# Substitutions in a nanobody against an Anoxynatronum protein

The target was the putative Se/S carrier protein-like domain-containing protein from Anoxynatronum.

Target sequence, possibly one domain of the protein: MNQWLLVFDSTHHAMAAESRLKEKPVEGFVFQMIPTPRQITASCGLSLLLNVDDINHLQQVRQMLADHGIEWAGLYRKEADKENPWRQCYEDC

Starting nanobody, numbered sequentially along the chain: QVQLVESGGGLVQTGDSLRLSCAASGRTDNIYLLGWFRQAPGKERELVAAILVRDDDTYYADFAKGRFTISRDNAKNMLYLRMSSLKPEDTAVYYCAAYEYEEDDDWIKVYEYWGQGTQVTVSS

The two are predicted to dock like this:
Amino acid sequence: MNQWLLVFDSTHHAMAAESRLKEKPVEGFVFQMIPTPRQITASCGLSLLLNVDDINHLQQVRQMLADHGIEWAGLYRKEADKENPWRQCYEDC
Amino acid sequence: QVQLVESGGGLVQTGDSLRLSCAASGRTDNIYLLGWFRQAPGKERELVAAILVRDDDTYYADFAKGRFTISRDNAKNMLYLRMSSLKPEDTAVYYCAAYEYEEDDDWIKVYEYWGQGTQVTVSS
């Protein structure tokens, strides 16, 4: 039920993640490729927006990407704060 | 609203080259990603190549690397796919796609626009 953003080091990894998620859809999970928000410093201009019903679904997505060797550079959570709309998550988001 | 029209498909022989064009019209200001997809009979539609509008960074599917080139002409609102060393396996309907991004305080929305497709047939 929250919006999350996966940020990547390369367009290759971003597109690979999108392809794998299209092959094996996860219930309660919707995703979209978006331009990386300006507030986030990243080497890749594409990011994966995740709309997740349950935090367990997010962990399943992260595990699936890891199982396929798809590297990502960061995970962010959407916040209500207009000035700081994306908060980076390291361990327990 | 964005409308996309593909052209340039046809019947060619193995080893030939072909250039596909996609004309975009309407409100194109918020398009951030353009791409070519293809669909062969009985198969799912698959990404061929994509180009990021911000910096023209490109992505190619493995089967396209070294043979296909995506490019665009911003002044003419055109997207191109140059295909060389064509093989019978490249036979498909090729689609142009455009992705529009919108964000406000409460939501982020992506809109996808698709052309009608252009047939490419590669004979032996």

All structures and effects of sequence changes were computed predictions, not measurements.

## 1. L33Y + L52F + Y59E

Upon L33Y + L52F + Y59E, the complex was predicted to form less readily. In the starting binder, L33 of CDR1 grazed target L46, while in CDR2, L52 lay against target G45 and L46, and Y59 against target H12 and M15. The variant could not be placed reliably, so no contact explained the loss. The starting design remained the baseline.

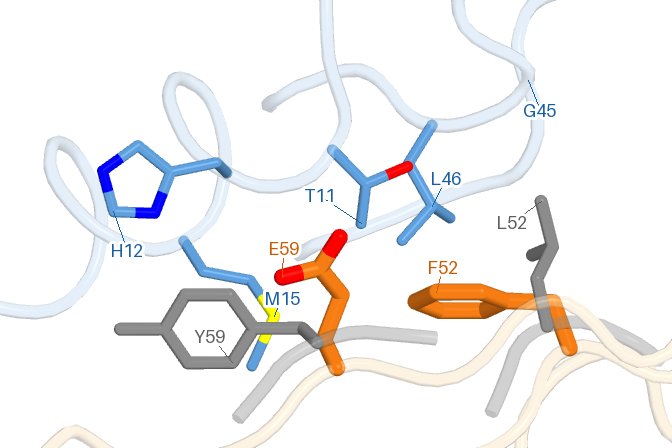
Y59E and L52F, with old side chains in gray, new ones in orange, and target T11, H12, M15, G45 and L46 in blue. These views use one predicted model apiece and draw its polar contacts as dashes; only those that persist from model to model count as bonds in the text.

## 2. Y99R

When Y99R was introduced, predicted binding tightened. In CDR3, Y99 had made no lasting contact, whereas arginine formed a salt bridge with E18 on a target helix. Pairing with that carboxylate apparently outweighed any repulsion from the target's nearby K22. This variant became the baseline.

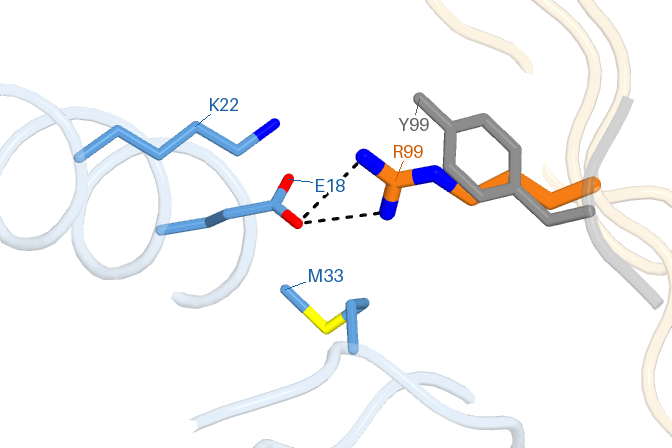
Y99R with target E18, K22 and M33.

## 3. L52Y + R99Y

Swapping in L52Y + R99Y gave a far weaker predicted binder, with no dependable pose. The reversion removed the arginine that had paired with target E18. However, the starting design had docked without it and differed from this variant only at position 52, suggesting that a ring fitted poorly beside target G45 and L46.

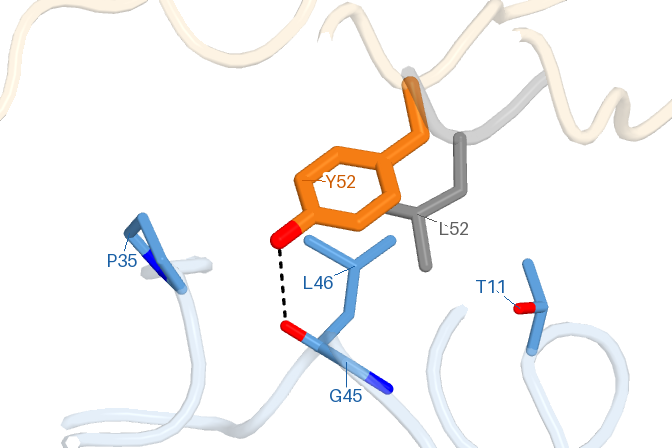
L52Y with target T11, P35, G45 and L46.

## 4. Y101F

Upon Y101F, the modelled complex formed about as readily as before. Both rings at this CDR3 position rested on I34 and P35 of a target strand, so the hydroxyl appeared dispensable. The baseline kept Y101.

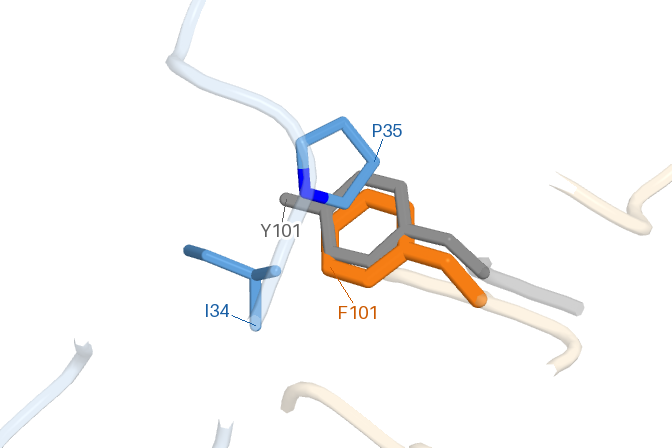
Y101F with target I34 and P35.

## 5. Y32F + Y59E + Y101F

Introducing Y32F + Y59E + Y101F led to tighter predicted binding. In CDR1, F32 gave up tyrosine's hydrogen bond to the target M33 backbone but stayed against I34, P35 and L46. Binder E59 preserved the packing on target H12 and M15 and added a hydrogen bond to H12. Elsewhere, binder L33 settled against target L46, and binder L47 and A50 against target M15.

Since Y101F alone had been neutral, the gain plausibly involved the other substitutions, though their shares could not be separated. All three entered the baseline.

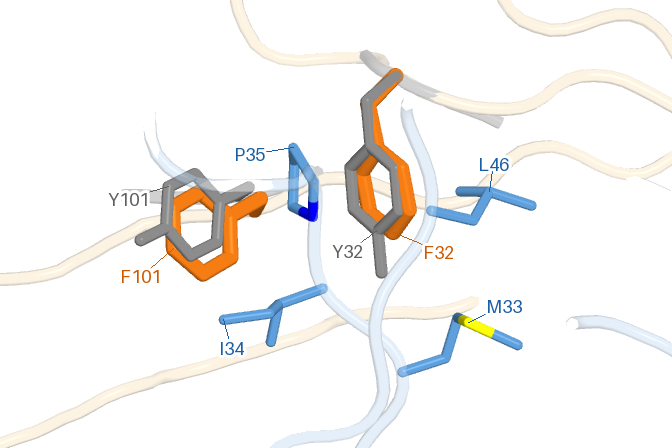
Y32F and Y101F with target M33, I34, P35 and L46.

## 6. L52I + D57T

With L52I + D57T swapped into CDR2, predicted binding roughly matched the baseline. I52 kept contact with target L46 but not G45. T57 only brushed target T11, to which aspartate had hydrogen-bonded, while binder E59 gained packing there. The lost contacts seemed either minor or compensated, and neither substitution was kept.

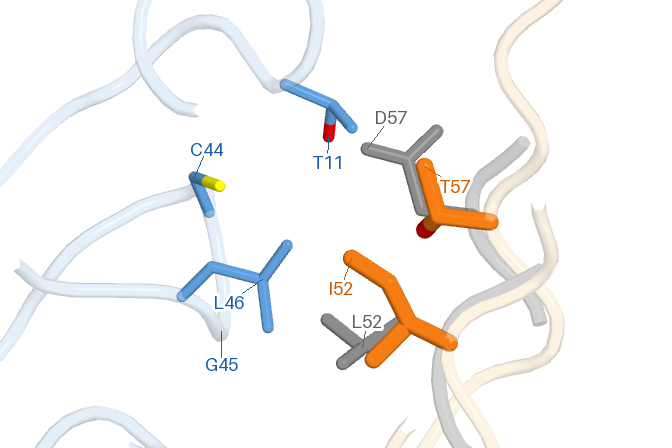
L52I and D57T with target T11, C44, G45 and L46.

## 7. L52V + D105E

Upon L52V + D105E, the complex was predicted to form more readily. The shorter V52 exchanged contact with target G45 for T11 while retaining L46. In CDR3, E105 maintained the salt bridge to target K82 and also packed against it, perhaps helped by its extra methylene. Either change could have improved the fit, and both joined the baseline.

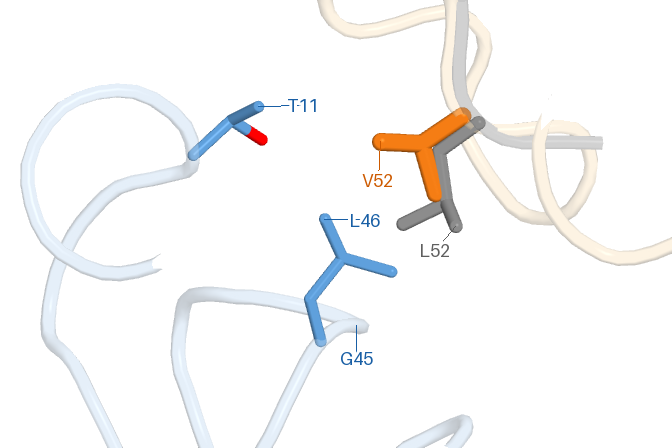
L52V with target T11, G45 and L46.

## 8. F32I + F101W + V110Y

When F32I + F101W + V110Y was introduced, computed binding became much looser. I32 still met target M33, I34 and P35 but no longer reached L46, while W101 stayed on I34 and P35. In CDR3, Y110 traded valine's packing on target Q32 for a hydrogen bond to E18, and binder E112 gained a salt bridge with target K22. The new polar contacts may have been poor compensation for lost packing, but no single cause was isolated. The baseline stood.

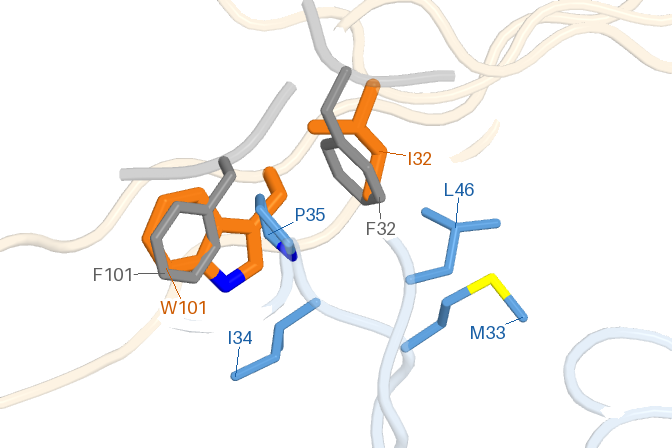
F32I and F101W with target M33, I34, P35 and L46.

## 9. E59N

Swapping in E59N left predicted affinity about level. Asparagine retained the hydrogen bond to target H12 and the packing on H12 and M15, and also touched T11. Position 59 thus appeared not to need a negative charge. The baseline kept E59.

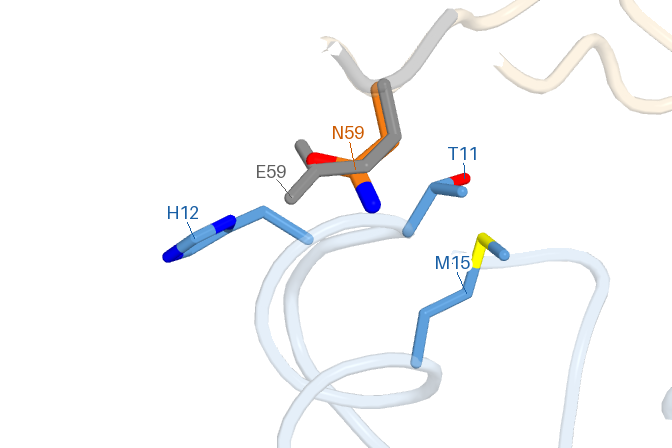
E59N with target T11, H12 and M15.

## 10. A50L + E105Q

Upon A50L + E105Q, the modelled complex formed less readily. In CDR2, L50 contacted target M15 as alanine had, but binder E59 lost its own contact with that methionine. The uncharged Q105 gave up the salt bridge and scarcely reached target K82. Crowding around M15, the missing charge or both could have been responsible, and the pair was discarded.

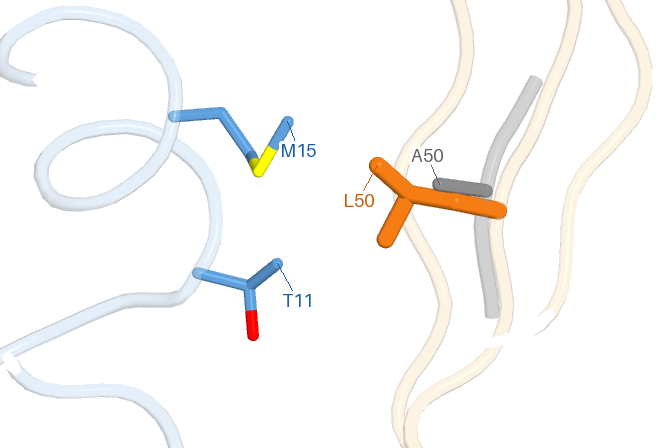
A50L with target T11 and M15.

## 11. F32Y + R99N

Introducing F32Y + R99N loosened predicted binding. Y32 recovered the hydrogen bond to the target M33 backbone and kept the ring's packing, but N99 made no stable contact in place of the salt bridge to target E18. The result was consistent with the benefit of arginine in variant 2, although a cost from tyrosine could not be excluded. Neither change was adopted.

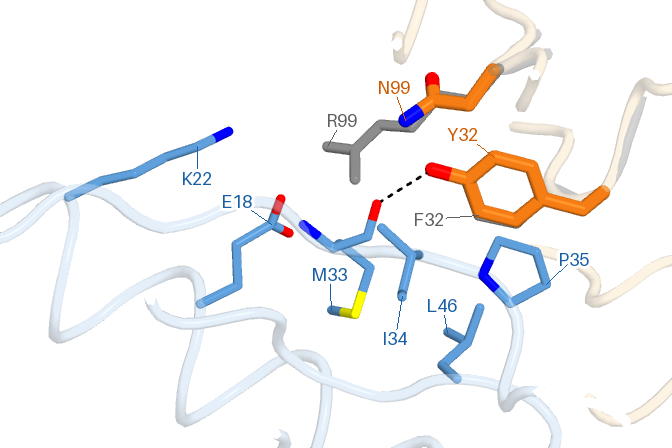
F32Y and R99N with target E18, K22, M33, I34, P35 and L46.

## 12. F32A + V52L + D55S

With F32A + V52L + D55S swapped in, the nanobody ended up a far weaker predicted binder, and no reliable pose emerged. Leucine at 52 had been tolerated in earlier baselines, and D55 of CDR2 had only skimmed target S43 and G45. The likeliest cause was therefore removal of the ring covering target M33, I34, P35 and L46, though this was not tested alone.

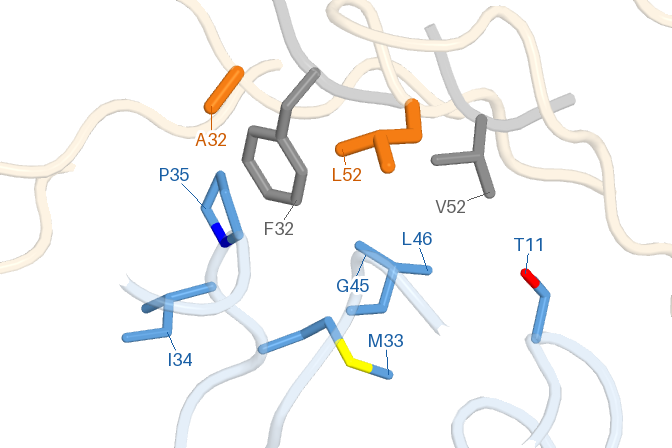
F32A and V52L with target T11, M33, I34, P35, G45 and L46.

## 13. F32V + F101N

Upon F32V + F101N, the complex was predicted to form far less readily. V32 retained only target P35, and N101 hardly reached I34 and P35. The binder shifted: its V52 moved from target L46 to P35, its E59 replaced D57 in bonding to target T11, its A50 left target M15, and its W107 met target M1. Together, the two rings had probably anchored the binder on the hydrophobic strand, and the baseline retained them.

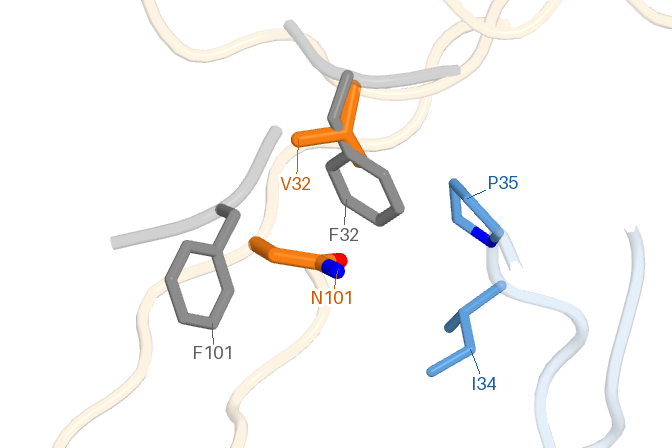
F32V and F101N with target I34 and P35, the old binder laid onto the new pose.

## 14. F32E + L33I

When F32E + L33I was introduced, predicted binding fell sharply. Both original residues had contacted target L46, with F32 also covering M33, I34 and P35. The variant had no trustworthy pose to inspect, but burying a carboxylate on such a nonpolar patch would be expected to cost heavily. The role of L33I remained unknown, and both were dropped.

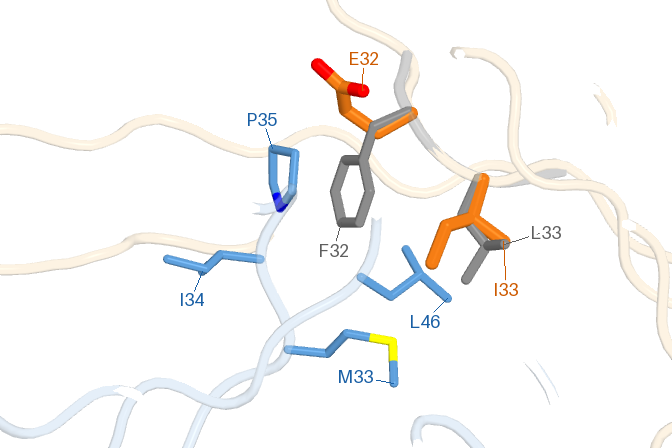
F32E and L33I with target M33, I34, P35 and L46, the variant laid onto the earlier design's pose.

## 15. A50I + R54Y + D55Q

Swapping A50I + R54Y + D55Q into CDR2 produced a weaker predicted binder. R54 had hydrogen-bonded to the target T36 backbone despite the like charge of target R38 nearby; Y54 instead leaned on P35. Q55 packed against target G45 and bonded to its backbone, and binder V52 also reached G45.

I50 stayed on target M15, while binder E59 lost M15 and gained T11. That loss echoed variant 10, hinting again at crowding from position 50, although the missing T36 bond offered another explanation. The baseline was unchanged.

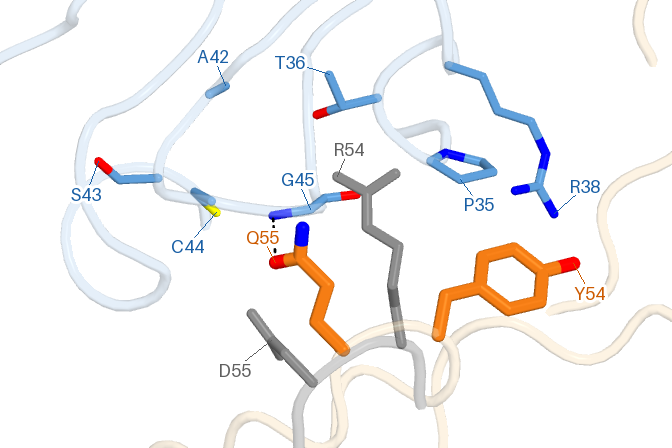
R54Y and D55Q with target P35, T36, R38 and A42 through G45.

## 16. D57Q

Upon D57Q, the computed complex formed about as readily as the baseline's. Glutamine kept the hydrogen bond to target T11 and added one to the S43 backbone. The extra bond brought no clear benefit, perhaps because ordering a longer side chain and displacing water offset it. D57 stayed.

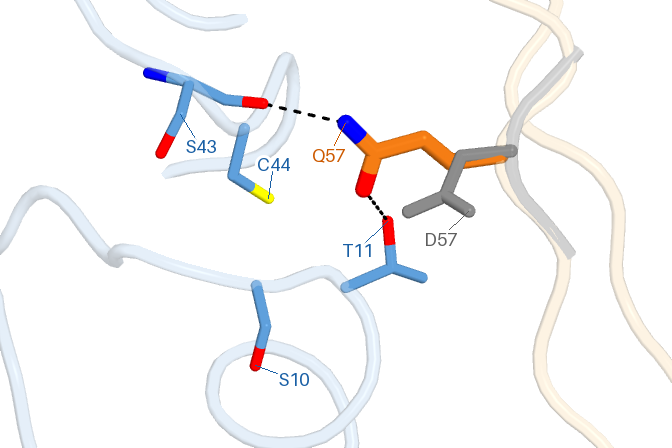
D57Q with target S10, T11, S43 and C44.

## 17. F32L + R54S

Introducing F32L + R54S made predicted binding much looser. L32 touched the same target residues as phenylalanine, but binder F101 lost target I34, while binder I108 gained that contact and a backbone hydrogen bond to target Q32. S54 lost the bond to target T36 and merely grazed G45. Leucine may have been a poor substitute for a flat ring, or losing R54 may have been costly. Neither was carried forward.

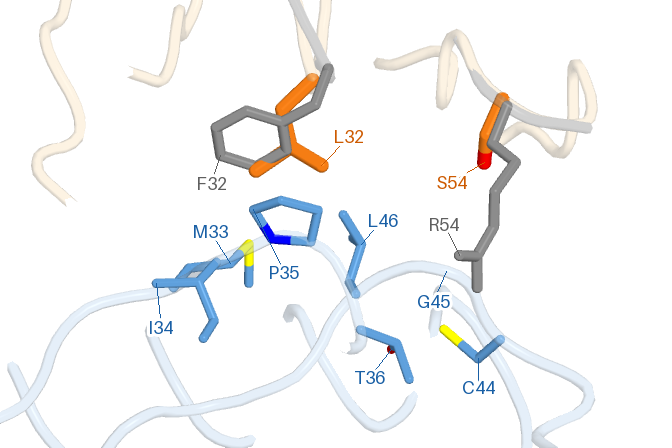
F32L and R54S with target M33 through T36, G45 and L46.

## The final design

The best design was variant 7, carrying Y32F + L52V + Y59E + Y99R + Y101F + D105E. It was predicted to bind far better than the starting nanobody, with a confidently modelled interface.

Final sequence: QVQLVESGGGLVQTGDSLRLSCAASGRTDNIFLLGWFRQAPGKERELVAAIVVRDDDTEYADFAKGRFTISRDNAKNMLYLRMSSLKPEDTAVYYCAAREFEEDEDWIKVYEYWGQGTQVTVSS

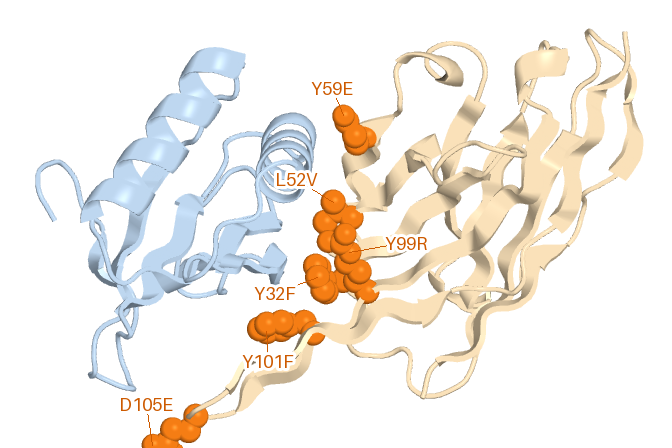
The final complex, with the target in pale blue, the binder in pale orange and side chains that differ from the start as orange spheres.

## What this target wants from a binder

The predictions favored aromatic rings at binder positions 32 and 101, over the hydrophobic patch formed by target M33, I34, P35 and L46. Phenylalanine served at both, and tyrosine did about as well at 101. Every variant without a ring at 32 fared far worse, although each carried other substitutions too.

Around that patch, they favored R99 opposite target E18, the only gain traced to a single substitution, and an acidic residue at 105 opposite target K82. In CDR2, the preferred pattern was a small A50 against target M15, an aliphatic residue such as valine at 52, R54 bonding to the target T36 backbone, and glutamate or asparagine at 59 for target H12. Position 57 tolerated several polar side chains.

The predictions argued against a small, aliphatic or charged residue at 32 and a ring at 52. Less certainly, because the changes came in combinations, they disfavored bulk at 50, replacing R54 and removing the charge at 105. Extra hydrogen bonds alone were no assurance of tighter predicted binding.